# Antibody substitutions against a Corynebacterium glutamicum HTH protein

The target was the HTH crp-type domain-containing protein from Corynebacterium glutamicum.

Target sequence: MQQHPTSTVEQRVAAALQHLDAKLGQIRQDGSSLLQVRLRRDDVAGMAGTTVESASRAMARMKKTGVIDSGREWIAITNHQALADLVAGL

Starting antibody Fv, numbered sequentially along each chain: VH: QVQLVESGGGVVKPGGSLRVSCVVSGFTFSSYDMHWVRQAPGKGLEWVSSIDEDSDDINYAESVKGRFTISRDNAKNSLYLQMNSLRAEDTAVYYCARLALGTSPEYRDSPWGQGTLVTVSS VL: QAVVTQPPSVSGAPGQRVIISCTGSGSNSGRVYLVHWYQQLPGTAPKLLIYGNSNRASGVPDRFSGSKSGTSASLAITGLQAEDEADYYCQSVTLSGRVVFGGGTKLTVL

In silico complex, binder last:
Amino acid sequence: MQQHPTSTVEQRVAAALQHLDAKLGQIRQDGSSLLQVRLRRDDVAGMAGTTVESASRAMARMKKTGVIDSGREWIAITNHQALADLVAGL
Amino acid sequence: QVQLVESGGGVVKPGGSLRVSCVVSGFTFSSYDMHWVRQAPGKGLEWVSSIDEDSDDINYAESVKGRFTISRDNAKNSLYLQMNSLRAEDTAVYYCARLALGTSPEYRDSPWGQGTLVTVSS
Amino acid sequence: QAVVTQPPSVSGAPGQRVIISCTGSGSNSGRVYLVHWYQQLPGTAPKLLIYGNSNRASGVPDRFSGSKSGTSASLAITGLQAEDEADYYCQSVTLSGRVVFGGGTKLTVL
Repeated sequence: MQQHPTSTVEQRVAAALQHLDAKLGQIRQDGSSLLQVRLRRDDVAGMAGTTVESASRAMARMKKTGVIDSGREWIAITNHQALADLVAGL
Repeated sequence: QVQLVESGGGVVKPGGSLRVSCVVSGFTFSSYDMHWVRQAPGKGLEWVSSIDEDSDDINYAESVKGRFTISRDNAKNSLYLQMNSLRAEDTAVYYCARLALGTSPEYRDSPWGQGTLVTVSS
Repeated sequence: QAVVTQPPSVSGAPGQRVIISCTGSGSNSGRVYLVHWYQQLPGTAPKLLIYGNSNRASGVPDRFSGSKSGTSASLAITGLQAEDEADYYCQSVTLSGRVVFGGGTKLTVL
């Protein structure tokens, strides 16, 4: 079943990342969480109940605002409070 | 040497149209979000519009939405702003800029052009 | 509608320390997560000083520093010099992709 109709793509992608952080995240000394996983764009889009294009745009905006950073084989949650705020729609 | 050179400013009457351009050299233009920022005489900076490298994520300030159109041509290293239905409050110097957007070292440089003056006057 | 607010002016004597604040407000999201700082000398384009709250841009001396706590960010300038007299702007990006600039702070060196 798809997400509740009032949640935004950004909220659902943030929740997906928060879930992955809880399962796979390794806290670094600077307080960021590192996810050393190969993530397919389809996997994040599927978890968020949205298209690959919409999920990718949301993640790009999260990177530009400092919520996450990412590379070829990794994602970092660089501001956990900001990610939580996104999940809550704040 | 990084250069951003705006052109196309001038005097136009209210309700008129004008297109300003920016030609970029000295960095890989196609790899960066680009922005228009304006500054009315004696006033602060006001962000106008942004466009990402593929023209997929385009954003406007509320004050210009529906009247202005940003575009880019990566083959020509050029950024454009089509301004329609111009108003007196659109009078400003228009800067072409690459803004700081994140925490990674690619954002440690933020080159701006010298600006082009747009004057909307009856 | 995210808004960032700066004091309109600050002043200090040469050699002193000044702090310019940037406080986020407006929309629900608390959208002031990253703050960037620019210096604008009269008649010139802005120049980046600080990006990502606290990282110095290329060529910026370490007497310029940035910090952020909660919804408020600060630019600190120590060892104040006459050439620091300029307008200073904070800037952020909202999660909707819009950029916001503060109203600017005029720094006067006495």

All structures and binding effects described here were computed, not measured.

1. The first candidate had glycine in place of heavy Tyr107 (CDR-H3) and proline in place of light Thr94 (CDR-L3). The old residues only grazed target Lys64 and Thr65, respectively. It ranked lower than the starting design, which was kept. No reliable pose emerged. Such faint contacts explain little, but glycine loosens a backbone and proline constrains it, so either loop may have changed shape.

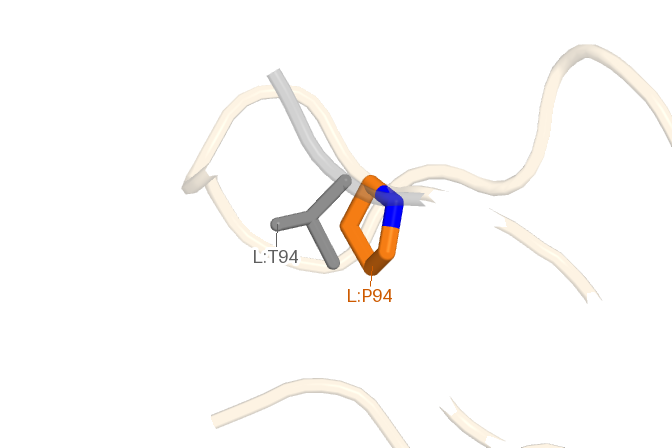
Proline in place of light Thr94, overlaid on the earlier pose with no target residue near enough to draw; close-ups show old side chains in gray, new ones in orange and target residues in blue. In every panel, a dashed line is a polar contact in that particular model; a bond that most other predictions lack is treated as absent in the text.

2. Leucine went in place of heavy Asp33 (CDR-H1), which formed a salt bridge with target Lys64, and arginine in place of light Tyr33 (CDR-L1), which rested against target Ala82. Computed binding fell sharply, and the starting design stayed. The complex could not be modelled with confidence. Leucine cannot pair with a lysine's charge, and arginine is a poor partner for a small nonpolar side chain, so either could have been responsible.

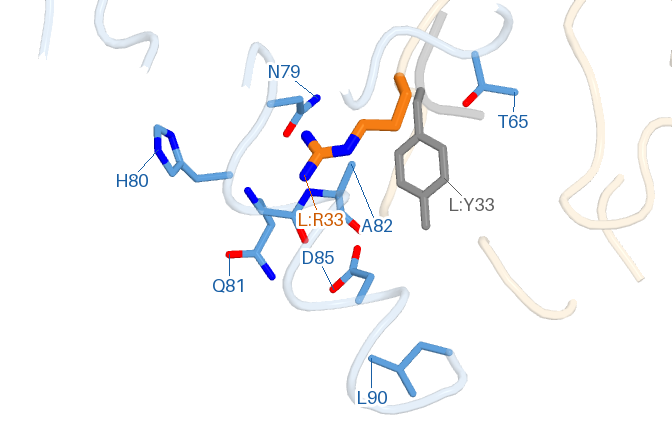
Arginine in place of light Tyr33, overlaid on the earlier pose near target Asn79, Gln81, Ala82 and Asp85.

3. This candidate carried glutamate in place of heavy Asp33, the partner of target Lys64, and tryptophan in place of light Leu34 (CDR-L1), which lay against target Thr65 and Gly66. It ranked higher and became the best design so far. Glutamate kept the salt bridge, while tryptophan hydrogen-bonded to the Gly66 backbone and packed against target Gly66 and Asn79. Heavy Glu53 also paired with Lys64, heavy Tyr107 bonded to that lysine's backbone, and light Tyr33 reached target Asp85, although light Val93 lost its packing on Thr65. A broad ring with an NH donor plausibly suited the exposed loop backbone, but this candidate could not separate the two substitutions.

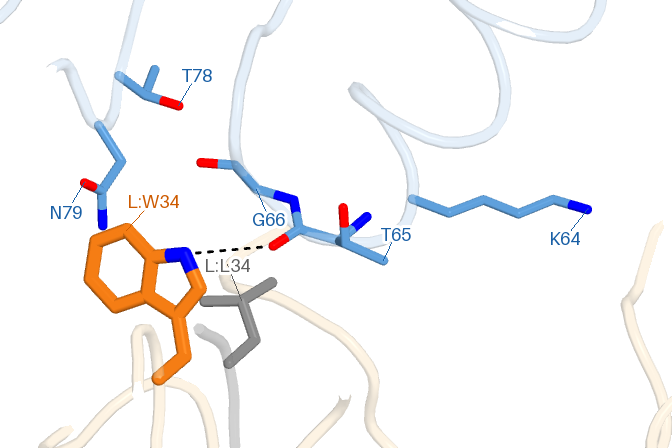
Tryptophan in place of light Leu34, with target Thr65, Gly66, Thr78 and Asn79.

4. CDR-L1 received aspartate in place of light Asn28 and glutamate in place of light Tyr33. The asparagine brushed target Asp85 and Leu90, while the tyrosine packed on target Ala82 and Asp85 and hydrogen-bonded to the latter. The pair was predicted to be very harmful and was dropped. Its pose was uncertain. Both substitutions brought negative charge toward Asp85, making repulsion a likely contributor alongside the loss of the ring.

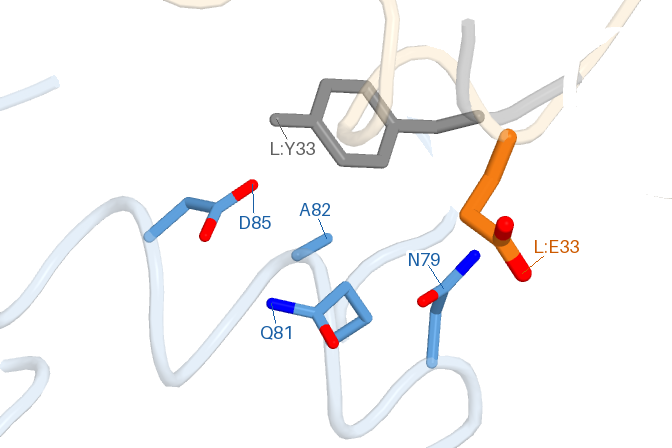
Glutamate in place of light Tyr33, overlaid on the earlier pose beside target Asn79, Gln81, Ala82 and Asp85.

5. Threonine was tried alone in place of light Arg31 (CDR-L1), which lay along target Gln81 and Asp85 and formed a salt bridge with Asp85. The candidate ranked much worse than the best design so far and was set aside. No dependable pose was found. Short, neutral threonine offers neither arginine's reach nor its charge, which suggested that this grip on the target helix mattered greatly.

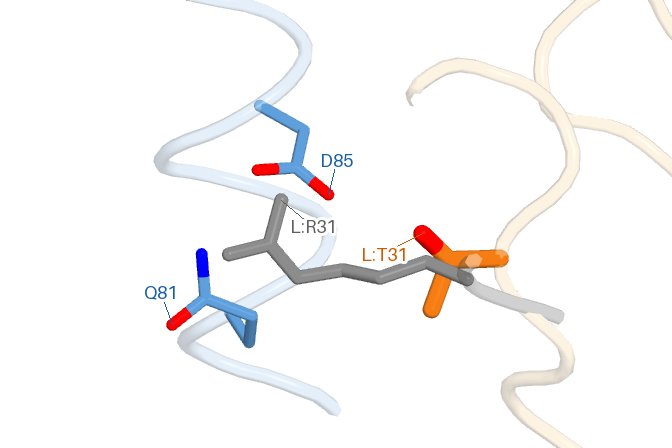
Threonine in place of light Arg31, with target Gln81 and Asp85.

6. Alanine in place of heavy Leu101 (CDR-H3), which packed against target Lys64, was combined with proline in place of light Tyr33, the ring over target Ala82 and Asp85. Computed binding went down steeply, so neither was retained. The binder had no convincing placement. Both substitutions removed packing surface, and proline also gave up the hydroxyl and may have distorted CDR-L1; their shares of the loss were unknown.

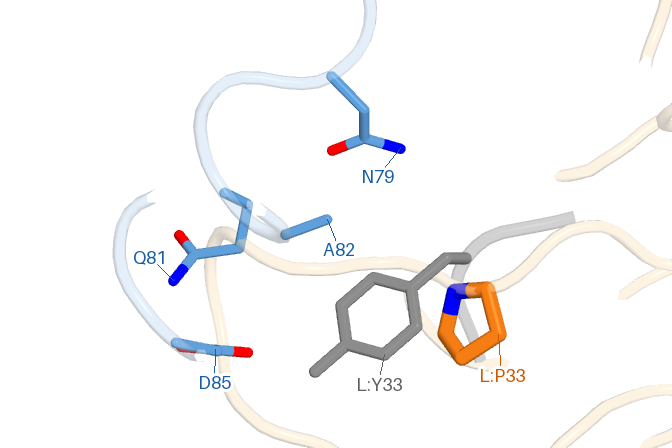
Proline in place of light Tyr33, overlaid on the earlier pose near target Asn79, Gln81, Ala82 and Asp85.

7. The next candidate had only phenylalanine in place of heavy Leu101, the leucine against target Lys64. It ranked far lower and was discarded. The model gave no trustworthy pose. Since phenylalanine is also hydrophobic, the position probably depended on shape, and a rigid ring may not have fitted the space leucine filled.

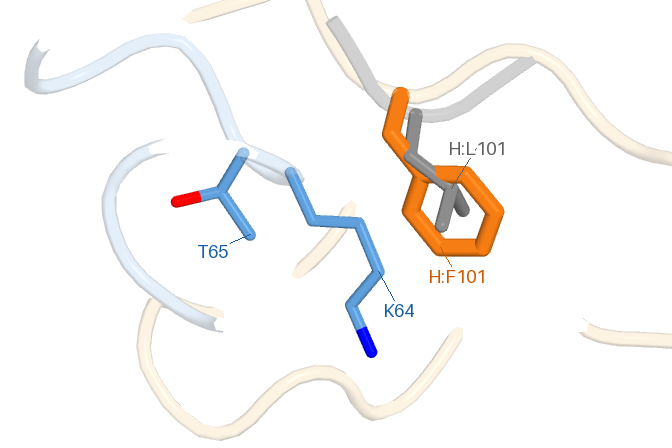
Phenylalanine in place of heavy Leu101, with target Lys64 and Thr65.

8. Tryptophan went in place of heavy Asp57 (CDR-H2), which formed a salt bridge with target Arg61. This was predicted to be helpful, and the candidate became the best design so far. The ring packed against Arg61, and neighboring heavy Asp56 gained a backbone hydrogen bond with the same arginine. An exposed salt bridge often contributes little because water competes for both charges. Covering the arginine's long side chain and flat, charged tip with an aromatic face may have been worth more.

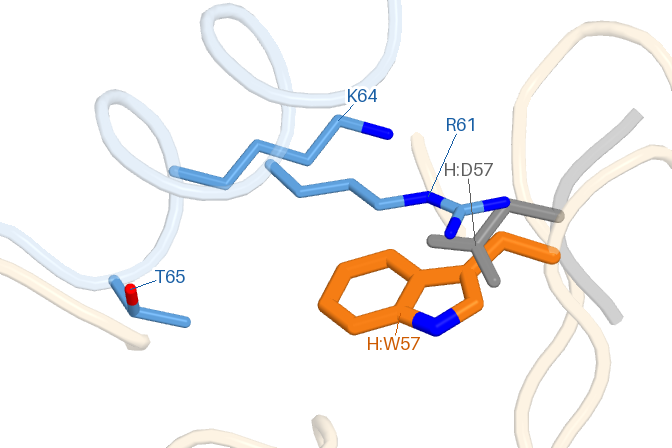
Tryptophan in place of heavy Asp57, with target Arg61, Lys64 and Thr65.

9. CDR-H3 received valine in place of heavy Leu101 and serine in place of heavy Glu106. The leucine leaned on target Lys64, whereas the glutamate had no consistent target contact. The candidate ranked far worse and was not kept. Its binding geometry was unresolved. Shortening the leucine was the more direct suspect, although the glutamate might have supported the loop indirectly.

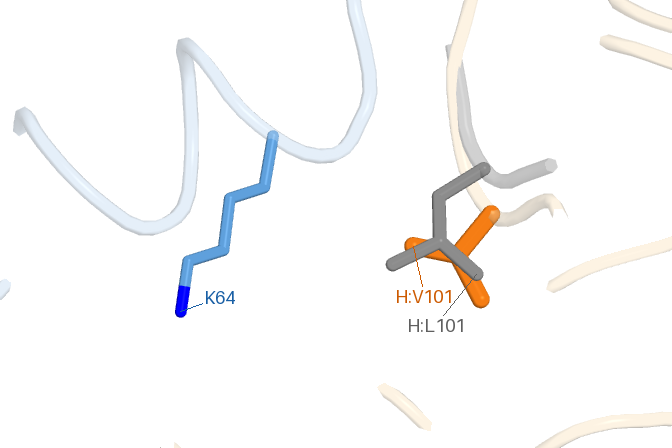
Valine in place of heavy Leu101, beside target Lys64.

10. Asparagine was put in place of heavy Asp56 (CDR-H2), which had the backbone hydrogen bond with target Arg61, and arginine in place of light Leu95 (CDR-L3), which packed on target Asp85 and Leu86. Computed binding dropped heavily, leaving the best design so far unchanged. No firm pose resulted. Although Asp85 might attract an arginine, the nonpolar surface of Leu86 probably suited leucine better. Removing a negative charge near Arg61 could also have contributed.

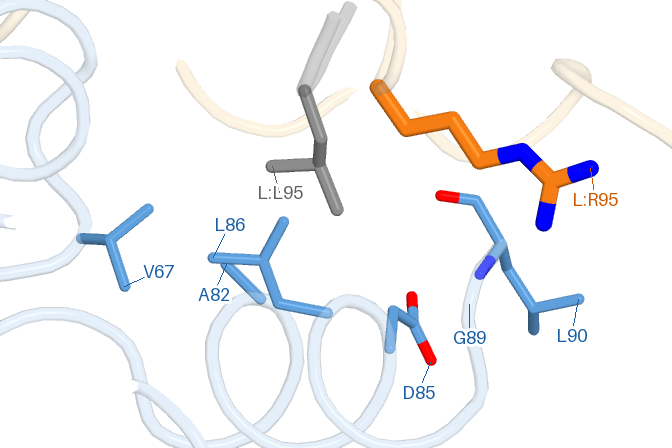
Arginine in place of light Leu95, overlaid on the earlier pose among target Val67, Ala82, Asp85, Leu86 and Leu90.

11. This candidate had glutamine in place of heavy Tyr107, which hydrogen-bonded to the backbone of target Lys64, and isoleucine in place of light Val93 (CDR-L3), which was only marginally in contact with target Thr65. It ranked much lower and was dropped. Glutamine made no lasting contact, while isoleucine packed on Thr65 and light Trp34 reached target Thr78. However, backbone hydrogen bonds were lost between heavy Asp56 and target Arg61, and between light Tyr33 and target Asn79. The added bulk at Thr65 may have nudged the binder out of alignment.

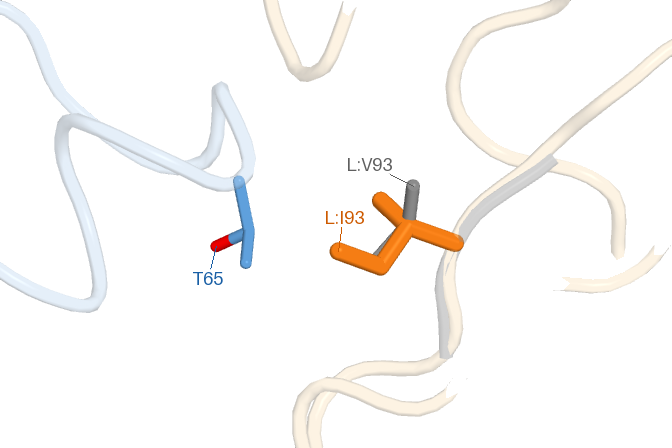
Isoleucine in place of light Val93, beside target Thr65.

12. Leucine in place of light Tyr33 accompanied isoleucine in place of light Trp34. The tyrosine packed on target Ala82 and Asp85 and hydrogen-bonded with Asp85 and, through backbone, target Asn79. The tryptophan covered target Gly66 and Asn79 and bonded to the Gly66 backbone. The combination was predicted to be strongly harmful and went no further. It yielded no credible pose, perhaps because aliphatic side chains supplied neither the flat surfaces nor the hydrogen-bonding groups of these rings.

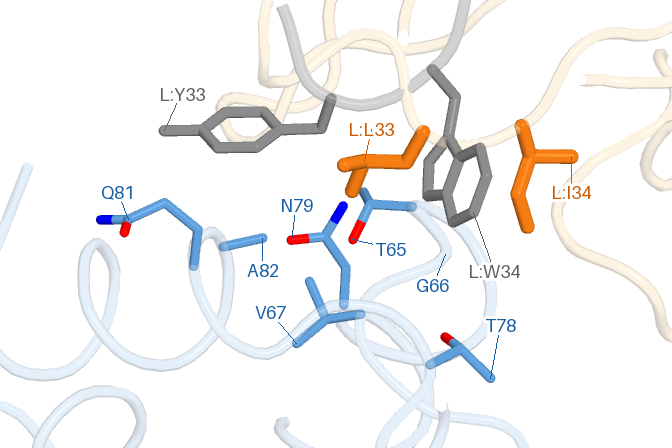
Leucine in place of light Tyr33 and isoleucine in place of light Trp34, with target Gly66, Asn79 and Ala82.

13. Valine in place of heavy Leu101, the contact with target Lys64, was now tried by itself. Computed binding went far down, and leucine stayed. The pose was again unreliable, so valine could have accounted for the result of candidate 9 unaided. With both a smaller and a larger hydrophobic residue disfavored, leucine's particular length and branching appeared important.

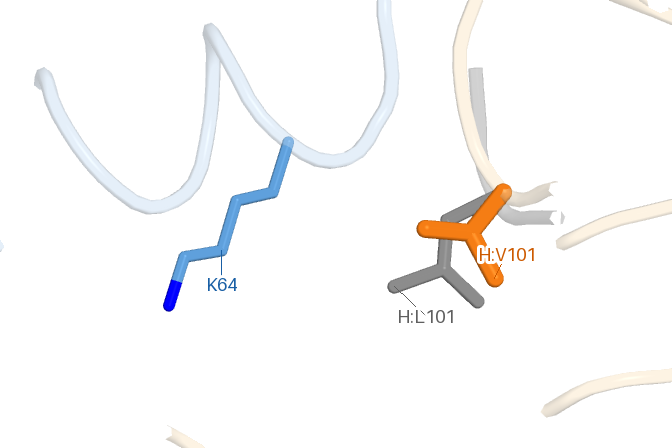
Valine alone in place of heavy Leu101, with target Lys64.

14. Aspartate returned in place of heavy Glu33, which paired with target Lys64, together with asparagine in place of heavy Tyr107, which bonded to that lysine's backbone. The candidate ranked better and took over as the best design so far. Aspartate kept the salt bridge and also packed against Lys64, asparagine made no stable target contact, and light Tyr33 gained packing on target Asn79. The shorter acid may have allowed a closer fit, though neither substitution was isolated. The glutamate from candidate 3 and the tyrosine's hydrogen bond both appeared dispensable.

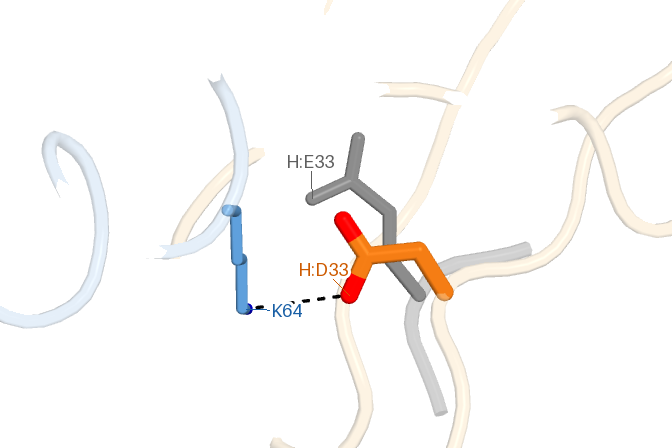
Aspartate in place of heavy Glu33, with target Lys64.

15. Glutamine went in place of heavy Asn107, which had no regular contact with the target. The change was predicted to be harmless, ranking about level, and asparagine was retained. Glutamine did not engage the target either, which probably explained the indifference. This pointed toward light Ile93 as the problem in candidate 11, although the surrounding sequence had differed there.

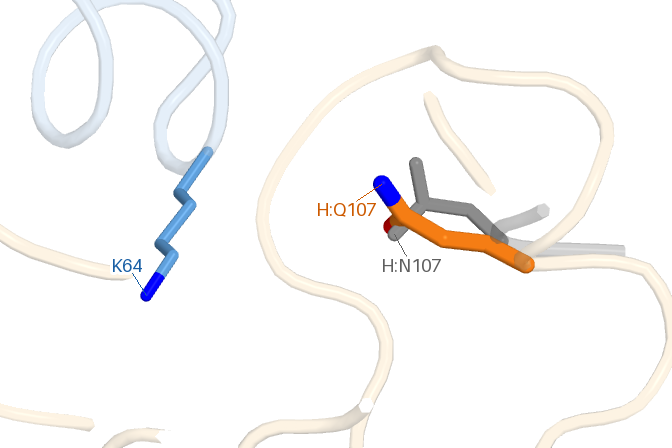
Glutamine in place of heavy Asn107, with target Lys64.

16. Leucine was placed at heavy Gly102 (CDR-H3), whose backbone hydrogen-bonded to that of target Lys64, and isoleucine in place of light Leu95, which lay against target Asp85 and Leu86. The candidate ranked far lower and was set aside. Isoleucine kept those contacts. The new leucine packed on target Lys64 and Thr65 but lost the backbone bond, and heavy Trp57 also reached Thr65. Meanwhile, light Tyr33 lost its backbone bond with target Asn79, and light Trp34 its packing on target Gly66 and Asn79. A side chain at the glycine position may have pushed the partners apart, though an effect of isoleucine could not be excluded.

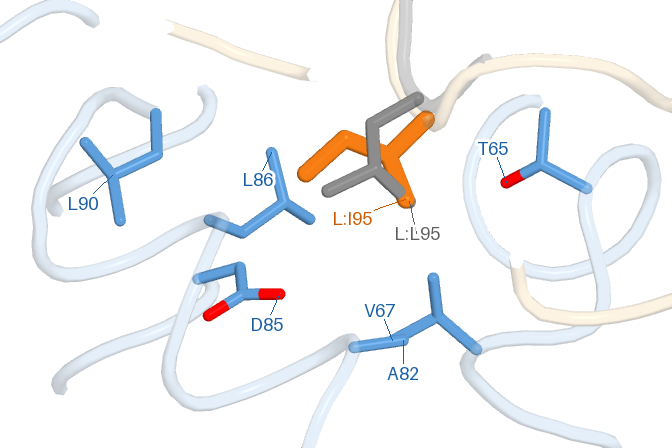
Isoleucine in place of light Leu95, among target Val67, Ala82, Asp85 and Leu86.

17. Glutamate in place of heavy Asp109 (CDR-H3), which made no sustained target contact, came with asparagine in place of light Trp34, which covered target Gly66, Thr78 and Asn79 and bonded to the Gly66 backbone. Computed binding went down, and neither was adopted. Glutamate stayed out of contact, asparagine hydrogen-bonded to the backbone of target Thr65, and heavy Ser104 gained a bond to target Asp69. The tryptophan's packing vanished, as did that of light Tyr33 on Asn79. The new hydrogen bonds probably could not make up for the lost surface.

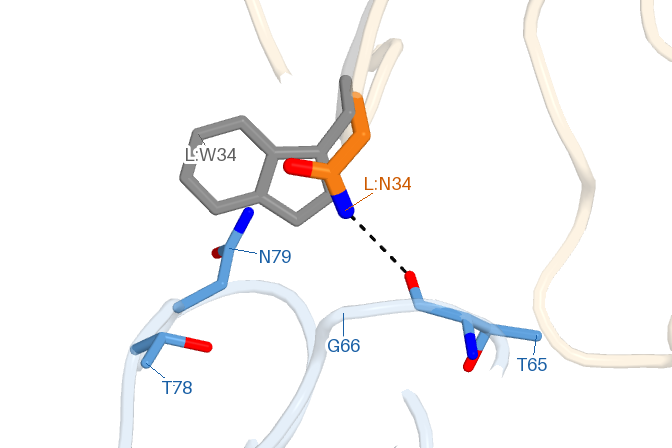
Asparagine in place of light Trp34, with target Thr65, Gly66, Thr78 and Asn79.

Candidate 14 was the best overall, ranking far higher than the start with a confidently predicted interface. Its net substitutions were tryptophan in place of heavy Asp57, asparagine in place of heavy Tyr107 and tryptophan in place of light Leu34.

Final sequence: VH: QVQLVESGGGVVKPGGSLRVSCVVSGFTFSSYDMHWVRQAPGKGLEWVSSIDEDSDWINYAESVKGRFTISRDNAKNSLYLQMNSLRAEDTAVYYCARLALGTSPENRDSPWGQGTLVTVSS VL: QAVVTQPPSVSGAPGQRVIISCTGSGSNSGRVYWVHWYQQLPGTAPKLLIYGNSNRASGVPDRFSGSKSGTSASLAITGLQAEDEADYYCQSVTLSGRVVFGGGTKLTVL

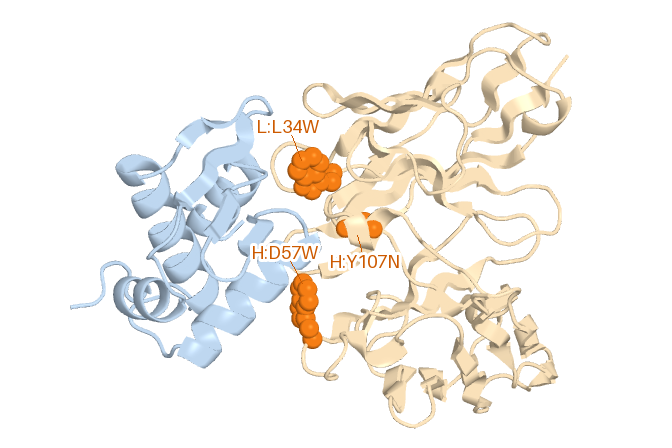
The whole final complex, with the target in pale blue, the binder in pale orange and side chains that differ from the start as orange spheres.

On the target helix bearing Arg61 and Lys64, the predictions favored different chemistry for each basic residue. Arg61 preferred the aromatic face of heavy Trp57 to a salt bridge, with heavy Asp56 adding a backbone bond. Lys64 was held by the acids heavy Asp33 and Glu53 and by the backbone of heavy Gly102. Leucine was favored at heavy 101, even though it was not among the final model's main contacts, while heavy 107 accepted either asparagine or glutamine.

On the light chain, the predictions favored tryptophan at 34 over the target loop residues Gly66, Thr78 and Asn79, and tyrosine at 33 against target Asn79, Ala82 and Asp85. They also favored arginine at light 31 to pair with Asp85, and leucine at light 95 against target Asp85 and Leu86. Light Asn28 met target Leu90 at the edge.

Single substitutions argued against resizing heavy Leu101 or giving up light Arg31. Paired substitutions, with less certainty, argued against placing acids near target Asp85, removing the charge at heavy 33, replacing the CDR-L1 rings, or adding bulk at heavy 102 or light 93 beside target Thr65.